User: The target is citrate lyase acyl carrier protein from Spirochaetota, or possibly one domain of it, and the binder is a nanobody.

Target sequence: MNIVHEASSGTNESGDARITVSPNPSGGLSLELRGPSVARYGDDIRAAALSTLGSLGVTDATVSITEKGALDATIRARLAAACGRAADVGVTPWEAFK

Starting nanobody: QVQLVESGGGLVQAGGSLRLSCAVSGRASAYAAMGWFRQAPGKEREFVAGIFSVGGKTYVADSAKGRFTISRDNAKNSVYLQMDSLKPEDTALYYCAAAKDYYGNGVPDPSSYDYWGQGTQVTVSS

In silico complex, binder last:
Amino acid sequence: MNIVHEASSGTNESGDARITVSPNPSGGLSLELRGPSVARYGDDIRAAALSTLGSLGVTDATVSITEKGALDATIRARLAAACGRAADVGVTPWEAFK
Amino acid sequence: QVQLVESGGGLVQAGGSLRLSCAVSGRASAYAAMGWFRQAPGKEREFVAGIFSVGGKTYVADSAKGRFTISRDNAKNSVYLQMDSLKPEDTALYYCAAAKDYYGNGVPDPSSYDYWGQGTQVTVSS
């Protein structure tokens, strides 16, 4: 899956995450993570994000995650939706989550 | 707190082989890249090999191409460096490193890595 423009998913509400995905012309992954859960659960959130990107075949992207107590499942869902929009895929490819 | 612990170093004759291991005390899958660096006395730390979390792509420095292989075992939270056809110029302290982010051209750059092990000595005798 090729990221071709910036797109976002999610909200800043409690239990959610706002995720923005954009191209990385330098190549590779840059993952910026902010939120109240980061100090304690940042590695878990990063693992969920990297697992989702791997399942979607996204190797080159800039990803910004701003979460407010979001569960791993919410992070995965929002990231997949943002990636689908940023690659011009009209629907979330739920088979990659299974 | 993530900790990286290298092992597998030692003394070996030129032409020999060693396998270095890096045990990760957290989730190895939380890091976008893992890498091996080395530092010989009086020299700057140099990139040896790196592996990406997504896609499993590897990079090997020109000085080690065809001789060294990096691999990862997420179930064991470990990264390995298989070193074959060792030369005396491979003598160095070998460091494992982890990066939260990876950049295609940034994998060789030590400033891209957030966590470092204490190193394991590799000595290759002629």

Where is the site?

Reply: It spans the target's strand residues L29 to L31, a helical face including D43, D44, R46, A47 and L50, and loop residues such as S26 to G28 and T59. The nanobody's CDR3 lies along the strand, CDR2 meets the leucines, and CDR1 reaches the charged part of the helix. Numbering is sequential along each chain, with no antibody scheme. All structures and effects on binding here come from computation, and none is measured.

User: Each design is compared with the best so far, the incumbent. What does R27->Y in CDR1 do?

Reply: It is predicted to bind worse. The binder's R27 forms a salt bridge with target D44 and rests against A47, whereas the tyrosine design has no reliable pose. Losing the positive charge beside an acidic patch is a likely cause.

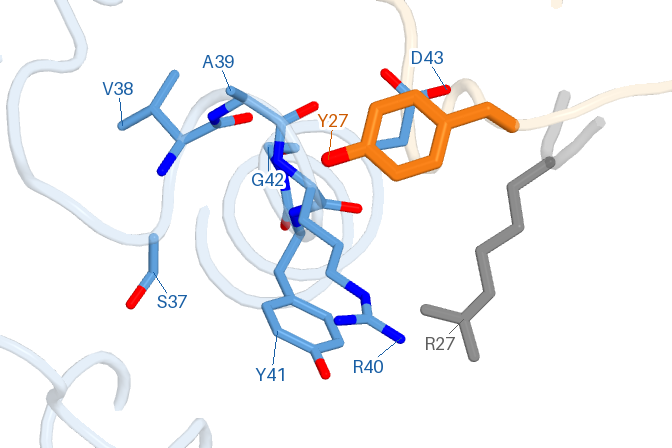
Binder edit R27->Y, laid onto the earlier pose near target residues S37 to D43, with the old side chain gray, the new one orange and the target blue. These views use one predicted model apiece and draw its polar contacts as dashes; the description keeps to bonds found in a majority of the models.

User: What about A32->L, also in CDR1?

Reply: Predicted binding is about the same. The alanine only grazes target L50, while leucine settles against both L29 and L50. Binder F52 also reaches target L29, and binder K100 pairs with target D43. These additions bring no net benefit, so the starting design stays.

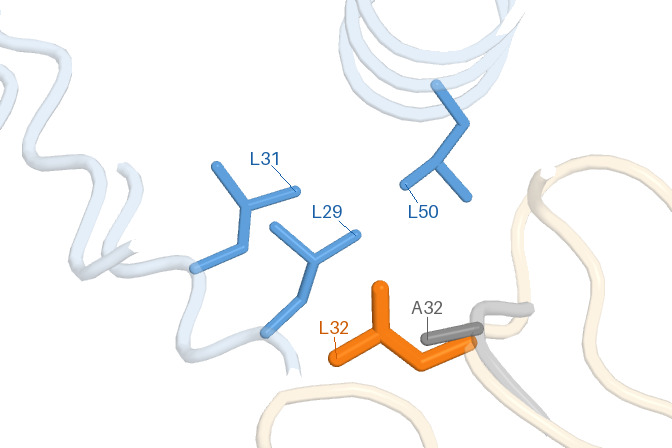
Binder edit A32->L with target L29, L31 and L50.

User: And S29->R in the same loop?

Reply: The modelled interface deteriorates. The binder's serine lightly brushes target A47 and L50, and with arginine no dependable pose emerges. A long, charged side chain may fit poorly against that nonpolar stretch of helix.

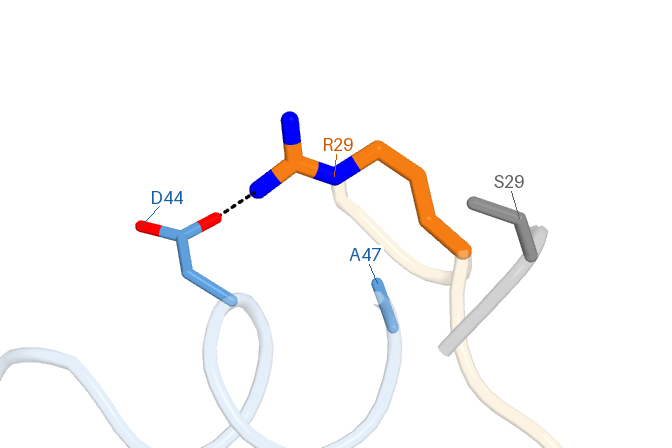
Binder edit S29->R with target D44 and A47.

User: How does D101->N in CDR3 fare?

Reply: This design is predicted to bind better and becomes the incumbent. Asparagine keeps the aspartate's contact with target S30 and its hydrogen bond to the L31 backbone, but gives up the packing on L31 and the salt bridge with R46. Those losses do not explain a gain. Possibly a neutral amide is easier than a charge to bury against the strand.

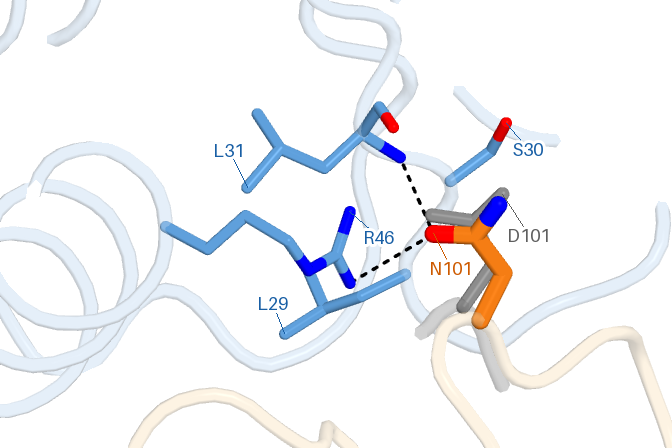
Binder edit D101->N with target L29, S30, L31 and R46.

User: What happens with Y102->H/Y103->I in CDR3?

Reply: The modelled interface is essentially level with the incumbent's. Binder Y102 lies against target G28 and makes a backbone hydrogen bond with L29. In the variant, binder I103, replacing a loosely engaged tyrosine, takes over both roles, while H102 only skims the strand. Binder F52 gains contact with target T59, and binder A30 loses its bond to target R46. The loop seems to shift without profit, and neither edit is kept.

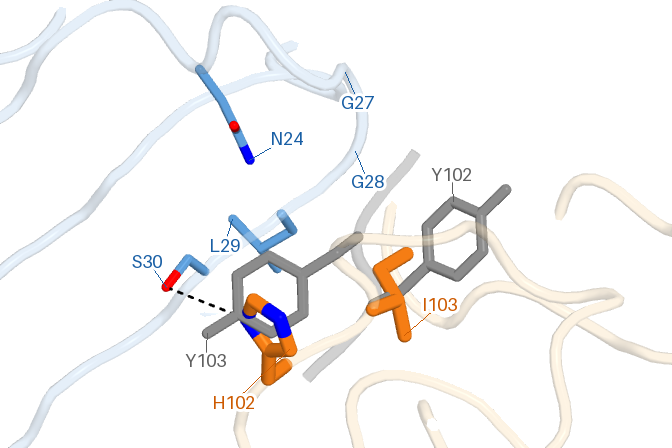
Binder edits Y102->H/Y103->I with target N24 and G27 to S30.

User: And Y102->A by itself?

Reply: The modelled interface improves greatly, making this the incumbent. Alanine preserves the backbone bond with target L29 and gives up the ring's contact with G28. Binder F52 now meets target G28, binder Y103 reaches target S26, and binder Y31 hydrogen-bonds to target D43, although binder V54 leaves target L53. Removing the ring probably lets its neighbours seat more closely.

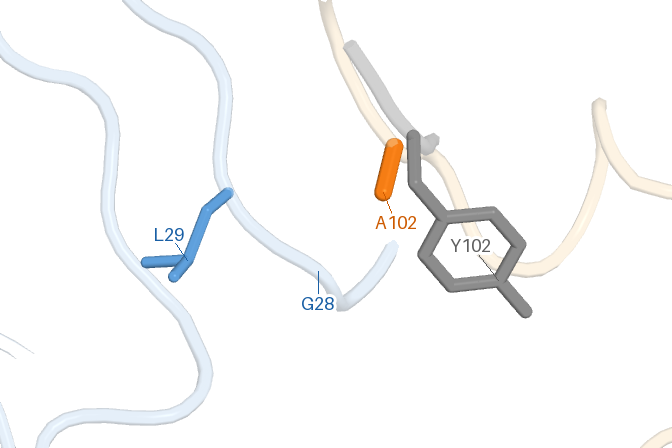
Binder edit Y102->A with target G28 and L29.

User: What does N101->K do?

Reply: Predicted binding is far worse. The asparagine's contact with target S30 and bond to the L31 backbone give way to an unresolved pose. Lysine is longer, cannot accept a hydrogen bond with its side chain, and would bring positive charge near target R46. Any of these could matter.

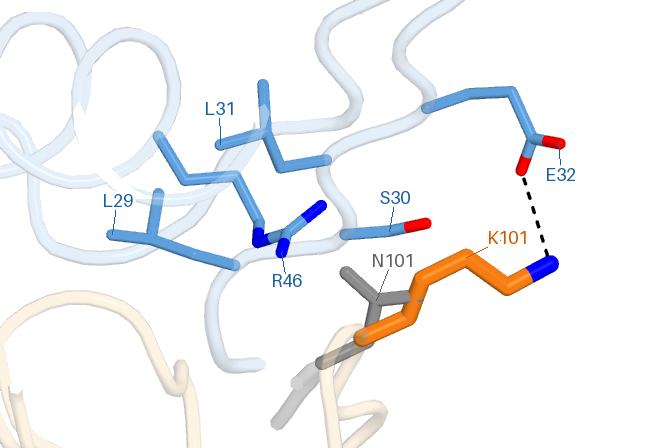
Binder edit N101->K with target L29 to E32 and R46.

User: How about G104->P/N105->D, further along CDR3?

Reply: There is little change in predicted binding, so the incumbent stands. Binder G104 bonds through its backbone to target S26 and G27, whereas proline, which has no backbone NH, simply leans on G27. Binder N105 grazes target S26, and the aspartate finds no lasting partner. Binder F52 and Y103 lose their contacts with that target loop, while binder A32 gains one with target L50. The even result is hard to read from these contacts.

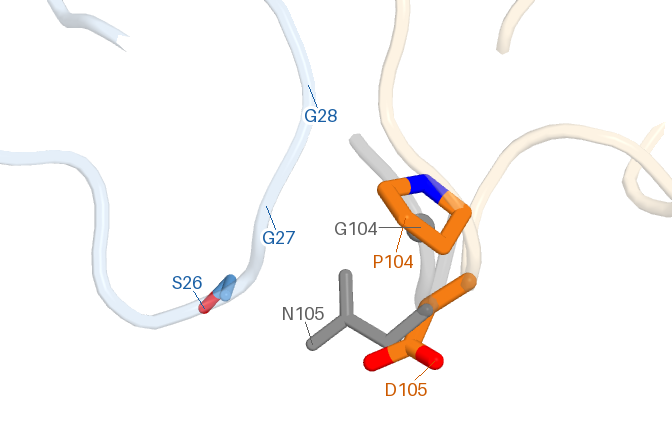
Binder edits G104->P/N105->D with target S26, G27 and G28.

User: And S112->A, late in CDR3?

Reply: It is predicted to bind worse. Neither serine nor alanine touches the target consistently, and the only shift is an added contact between binder V54 and target G54. The contacts leave the loss unexplained, though the serine may help support the loop's shape.

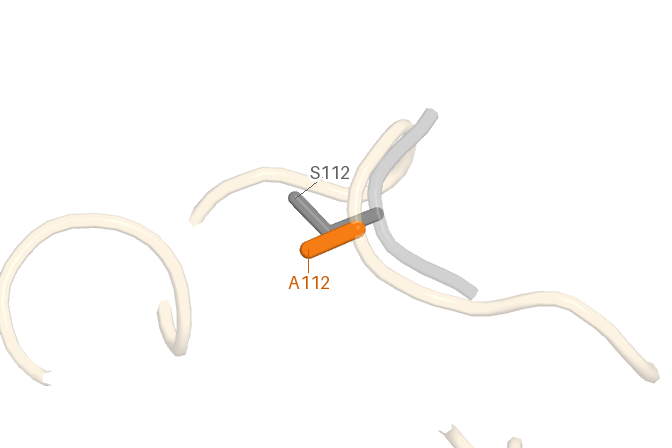
Binder edit S112->A, with no target residue close enough to be drawn.

User: What about G55->A in CDR2?

Reply: The modelled interface deteriorates sharply. Both residues merely brush target T59, but the surroundings change. Binder V54 trades target L50 for G54, binder F52 leaves target G28, and binder G104 loses its backbone bond to target S26. Glycine may permit a turn geometry that positions CDR2 and that even a methyl group disturbs.

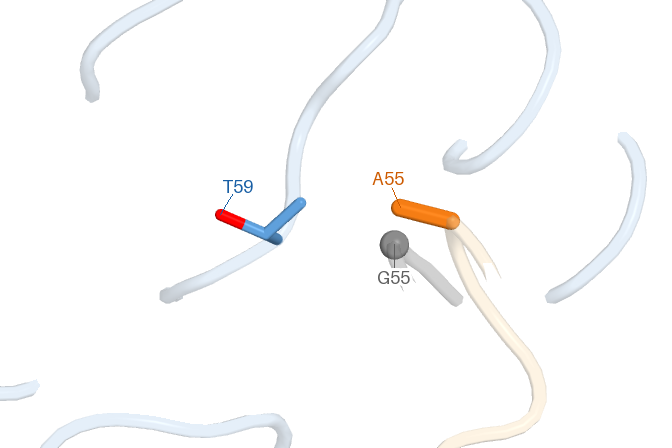
Binder edit G55->A with target T59.

User: How does A102->I compare?

Reply: It is predicted to bind much worse. The backbone bond with target L29 survives, but binder Y31 loses its bond to target D43, binder R27 leaves target A47, and binder V54 swaps target L29 for L53. A branched side chain here plausibly pushes the other loops out of place.

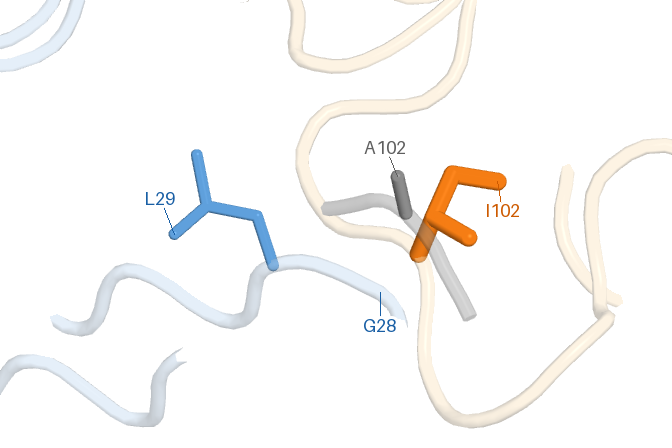
Binder edit A102->I with target G28 and L29.

User: And A30->L/S53->D, in CDR1 and CDR2?

Reply: Predicted binding falls steeply. In the incumbent, binder A30 sits against target D43 and binder S53 has no regular partner, while the variant cannot be placed with confidence. Leucine might crowd the helix, or aspartate might put charge near a nonpolar patch, but the two effects cannot be separated.

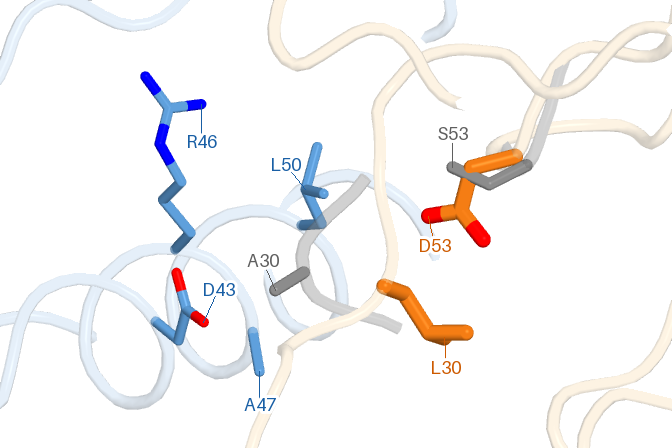
Binder edits A30->L/S53->D, laid onto the earlier pose, with target D43, R46, A47 and L50.

User: What does Y31->F/A102->W give, across CDR1 and CDR3?

Reply: A large deterioration in the modelled interface. Without the hydroxyl, binder F31 loses the hydrogen bond to target D43 and only grazes L50. Binder W102 keeps the backbone bond with target L29 and lies against G28, as tyrosine does there. Bulk at binder position 102 is a reasonable suspect, although this pair does not isolate it.

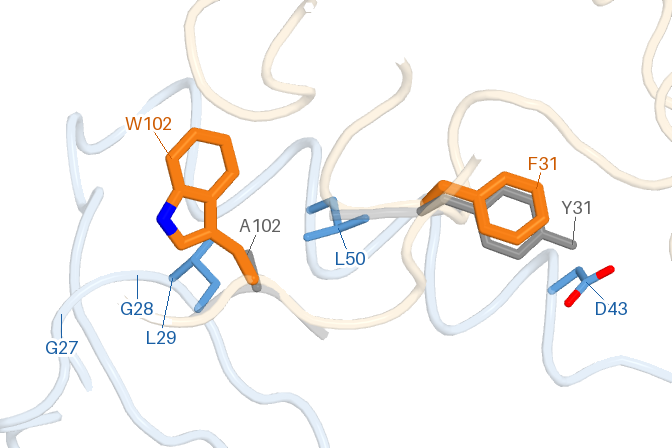
Binder edits Y31->F/A102->W with target G27, G28, L29, D43 and L50.

User: What about V54->D in CDR2?

Reply: This design is predicted to bind far worse. The binder's valine nestles among target L29, L50 and T59, and aspartate leaves no credible pose. A carboxylate would probably shed water in this largely nonpolar hollow without finding a compensating charge.

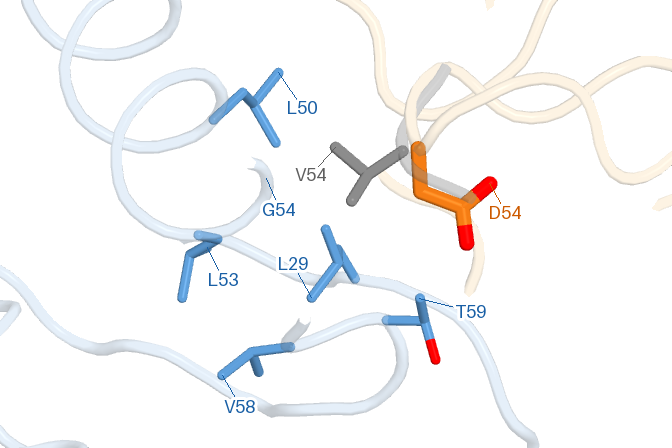
Binder edit V54->D, laid onto the earlier pose, with target L29, L50, L53, G54, V58 and T59.

User: And V54->I/N101->D?

Reply: Again the modelled interface deteriorates heavily. The pose becomes uncertain, so neither the valine's contacts in the hollow nor the asparagine's along the target strand have clear replacements. Restoring aspartate undoes an earlier gain, and isoleucine may be too large, but neither can be blamed alone.

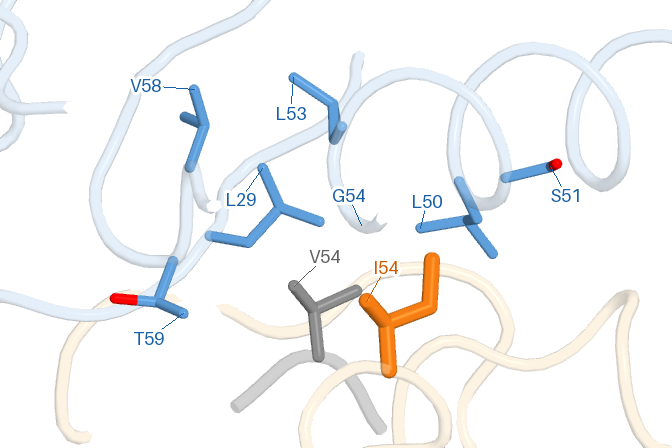
Binder edit V54->I, from the paired design, with target L29, L50, S51, L53, G54, V58 and T59.

User: How does V54->Q do?

Reply: Its predicted binding is much worse. The valine's fit against target L29, L50 and T59 gives way to no settled arrangement. Glutamine is neutral, so charge cannot be the whole problem at this position. Its length and polarity may both be unsuitable.

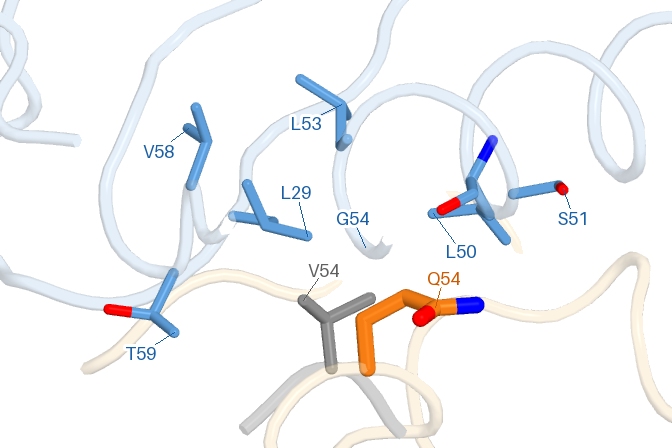
Binder edit V54->Q with target L29, L50, S51, L53, G54, V58 and T59.

User: What about Y31->L/Y103->W, in CDR1 and CDR3?

Reply: The modelled interface improves, and this becomes the incumbent. Binder L31 gives up the tyrosine's bond to target D43 and just brushes L50, so that bond appears dispensable. Binder W103 keeps contact with target S30 but loses the hydrogen bond to it and the contact with S26. Elsewhere, binder R27 moves from target A47 to D43, binder F52 gains target G27, binder V54 leaves target L50, and binder K100 nears the like charge of target R46. These mixed changes do not clearly explain the gain, and neither edit earns the credit alone.

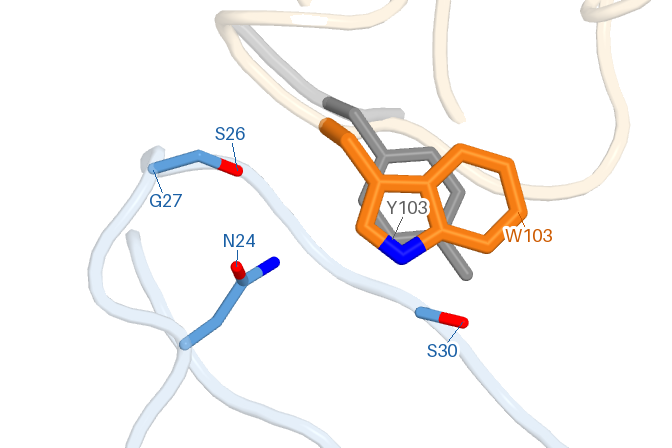
Binder edit Y103->W, from the paired design, with target N24, S26, G27 and S30.

User: And V54->S?

Reply: It is predicted to bind far worse. Valine still rests on target L29 and T59 in the incumbent, while the serine design has no trustworthy pose. Serine is small, so crowding is unlikely, and the loss of nonpolar surface is the more probable cause.

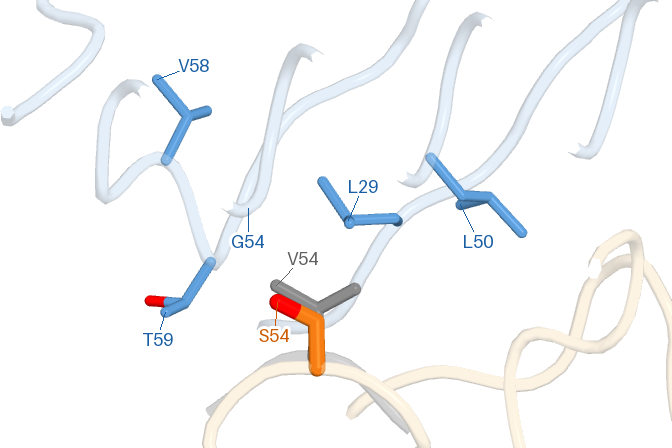
Binder edit V54->S, laid onto the earlier pose, with target L29, L50, G54, V58 and T59.

User: Which design is best overall?

Reply: The one carrying Y31->L/D101->N/Y102->A/Y103->W. It has a confidently modelled interface and is predicted to bind far better than the start.

Its sequence is: QVQLVESGGGLVQAGGSLRLSCAVSGRASALAAMGWFRQAPGKEREFVAGIFSVGGKTYVADSAKGRFTISRDNAKNSVYLQMDSLKPEDTALYYCAAAKNAWGNGVPDPSSYDYWGQGTQVTVSS

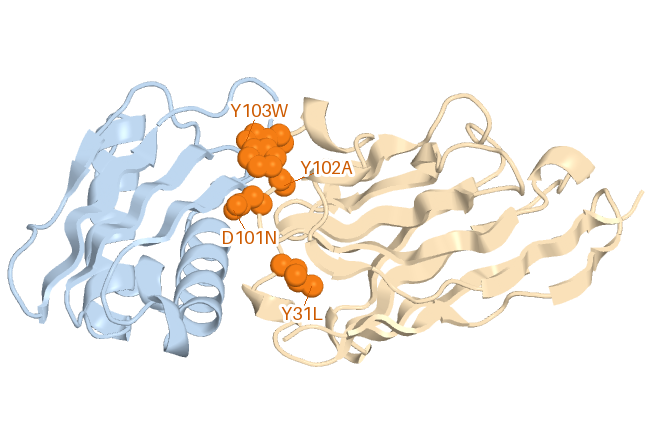
The whole final complex, with the target pale blue, the binder pale orange and side chains that differ from the start as orange spheres.

User: So what does this target want from a binder?

Reply: The predictions favor a CDR3 that fits closely along the target's strand and preceding loop. Binder position 101 does best with asparagine, which bonds to the target's L31 backbone and, in the final model, R46. Position 102 does best with alanine, whose backbone pairs with target L29. Binder W103 covers target S30, though its benefit is seen only together with leucine at binder position 31. Binder G104 bonds to target S26 and G27, but appears replaceable.

In CDR2, the predictions favor compact, nonpolar V54 against target L29 and T59, with glycine beside it at 55, while binder F52 covers target G27 and G28. On the helix, binder R27 and K100 pair with target D44 and D43 respectively, and binder A30 sits close against D43.

The changes to avoid are polar or charged side chains at binder position 54, bulk at 102, charge at 101, arginine at 29, tyrosine at 27, and alanine in place of G55 or S112. Added contacts alone do not ensure better predicted binding, and the largest modelled gain comes from making a side chain smaller.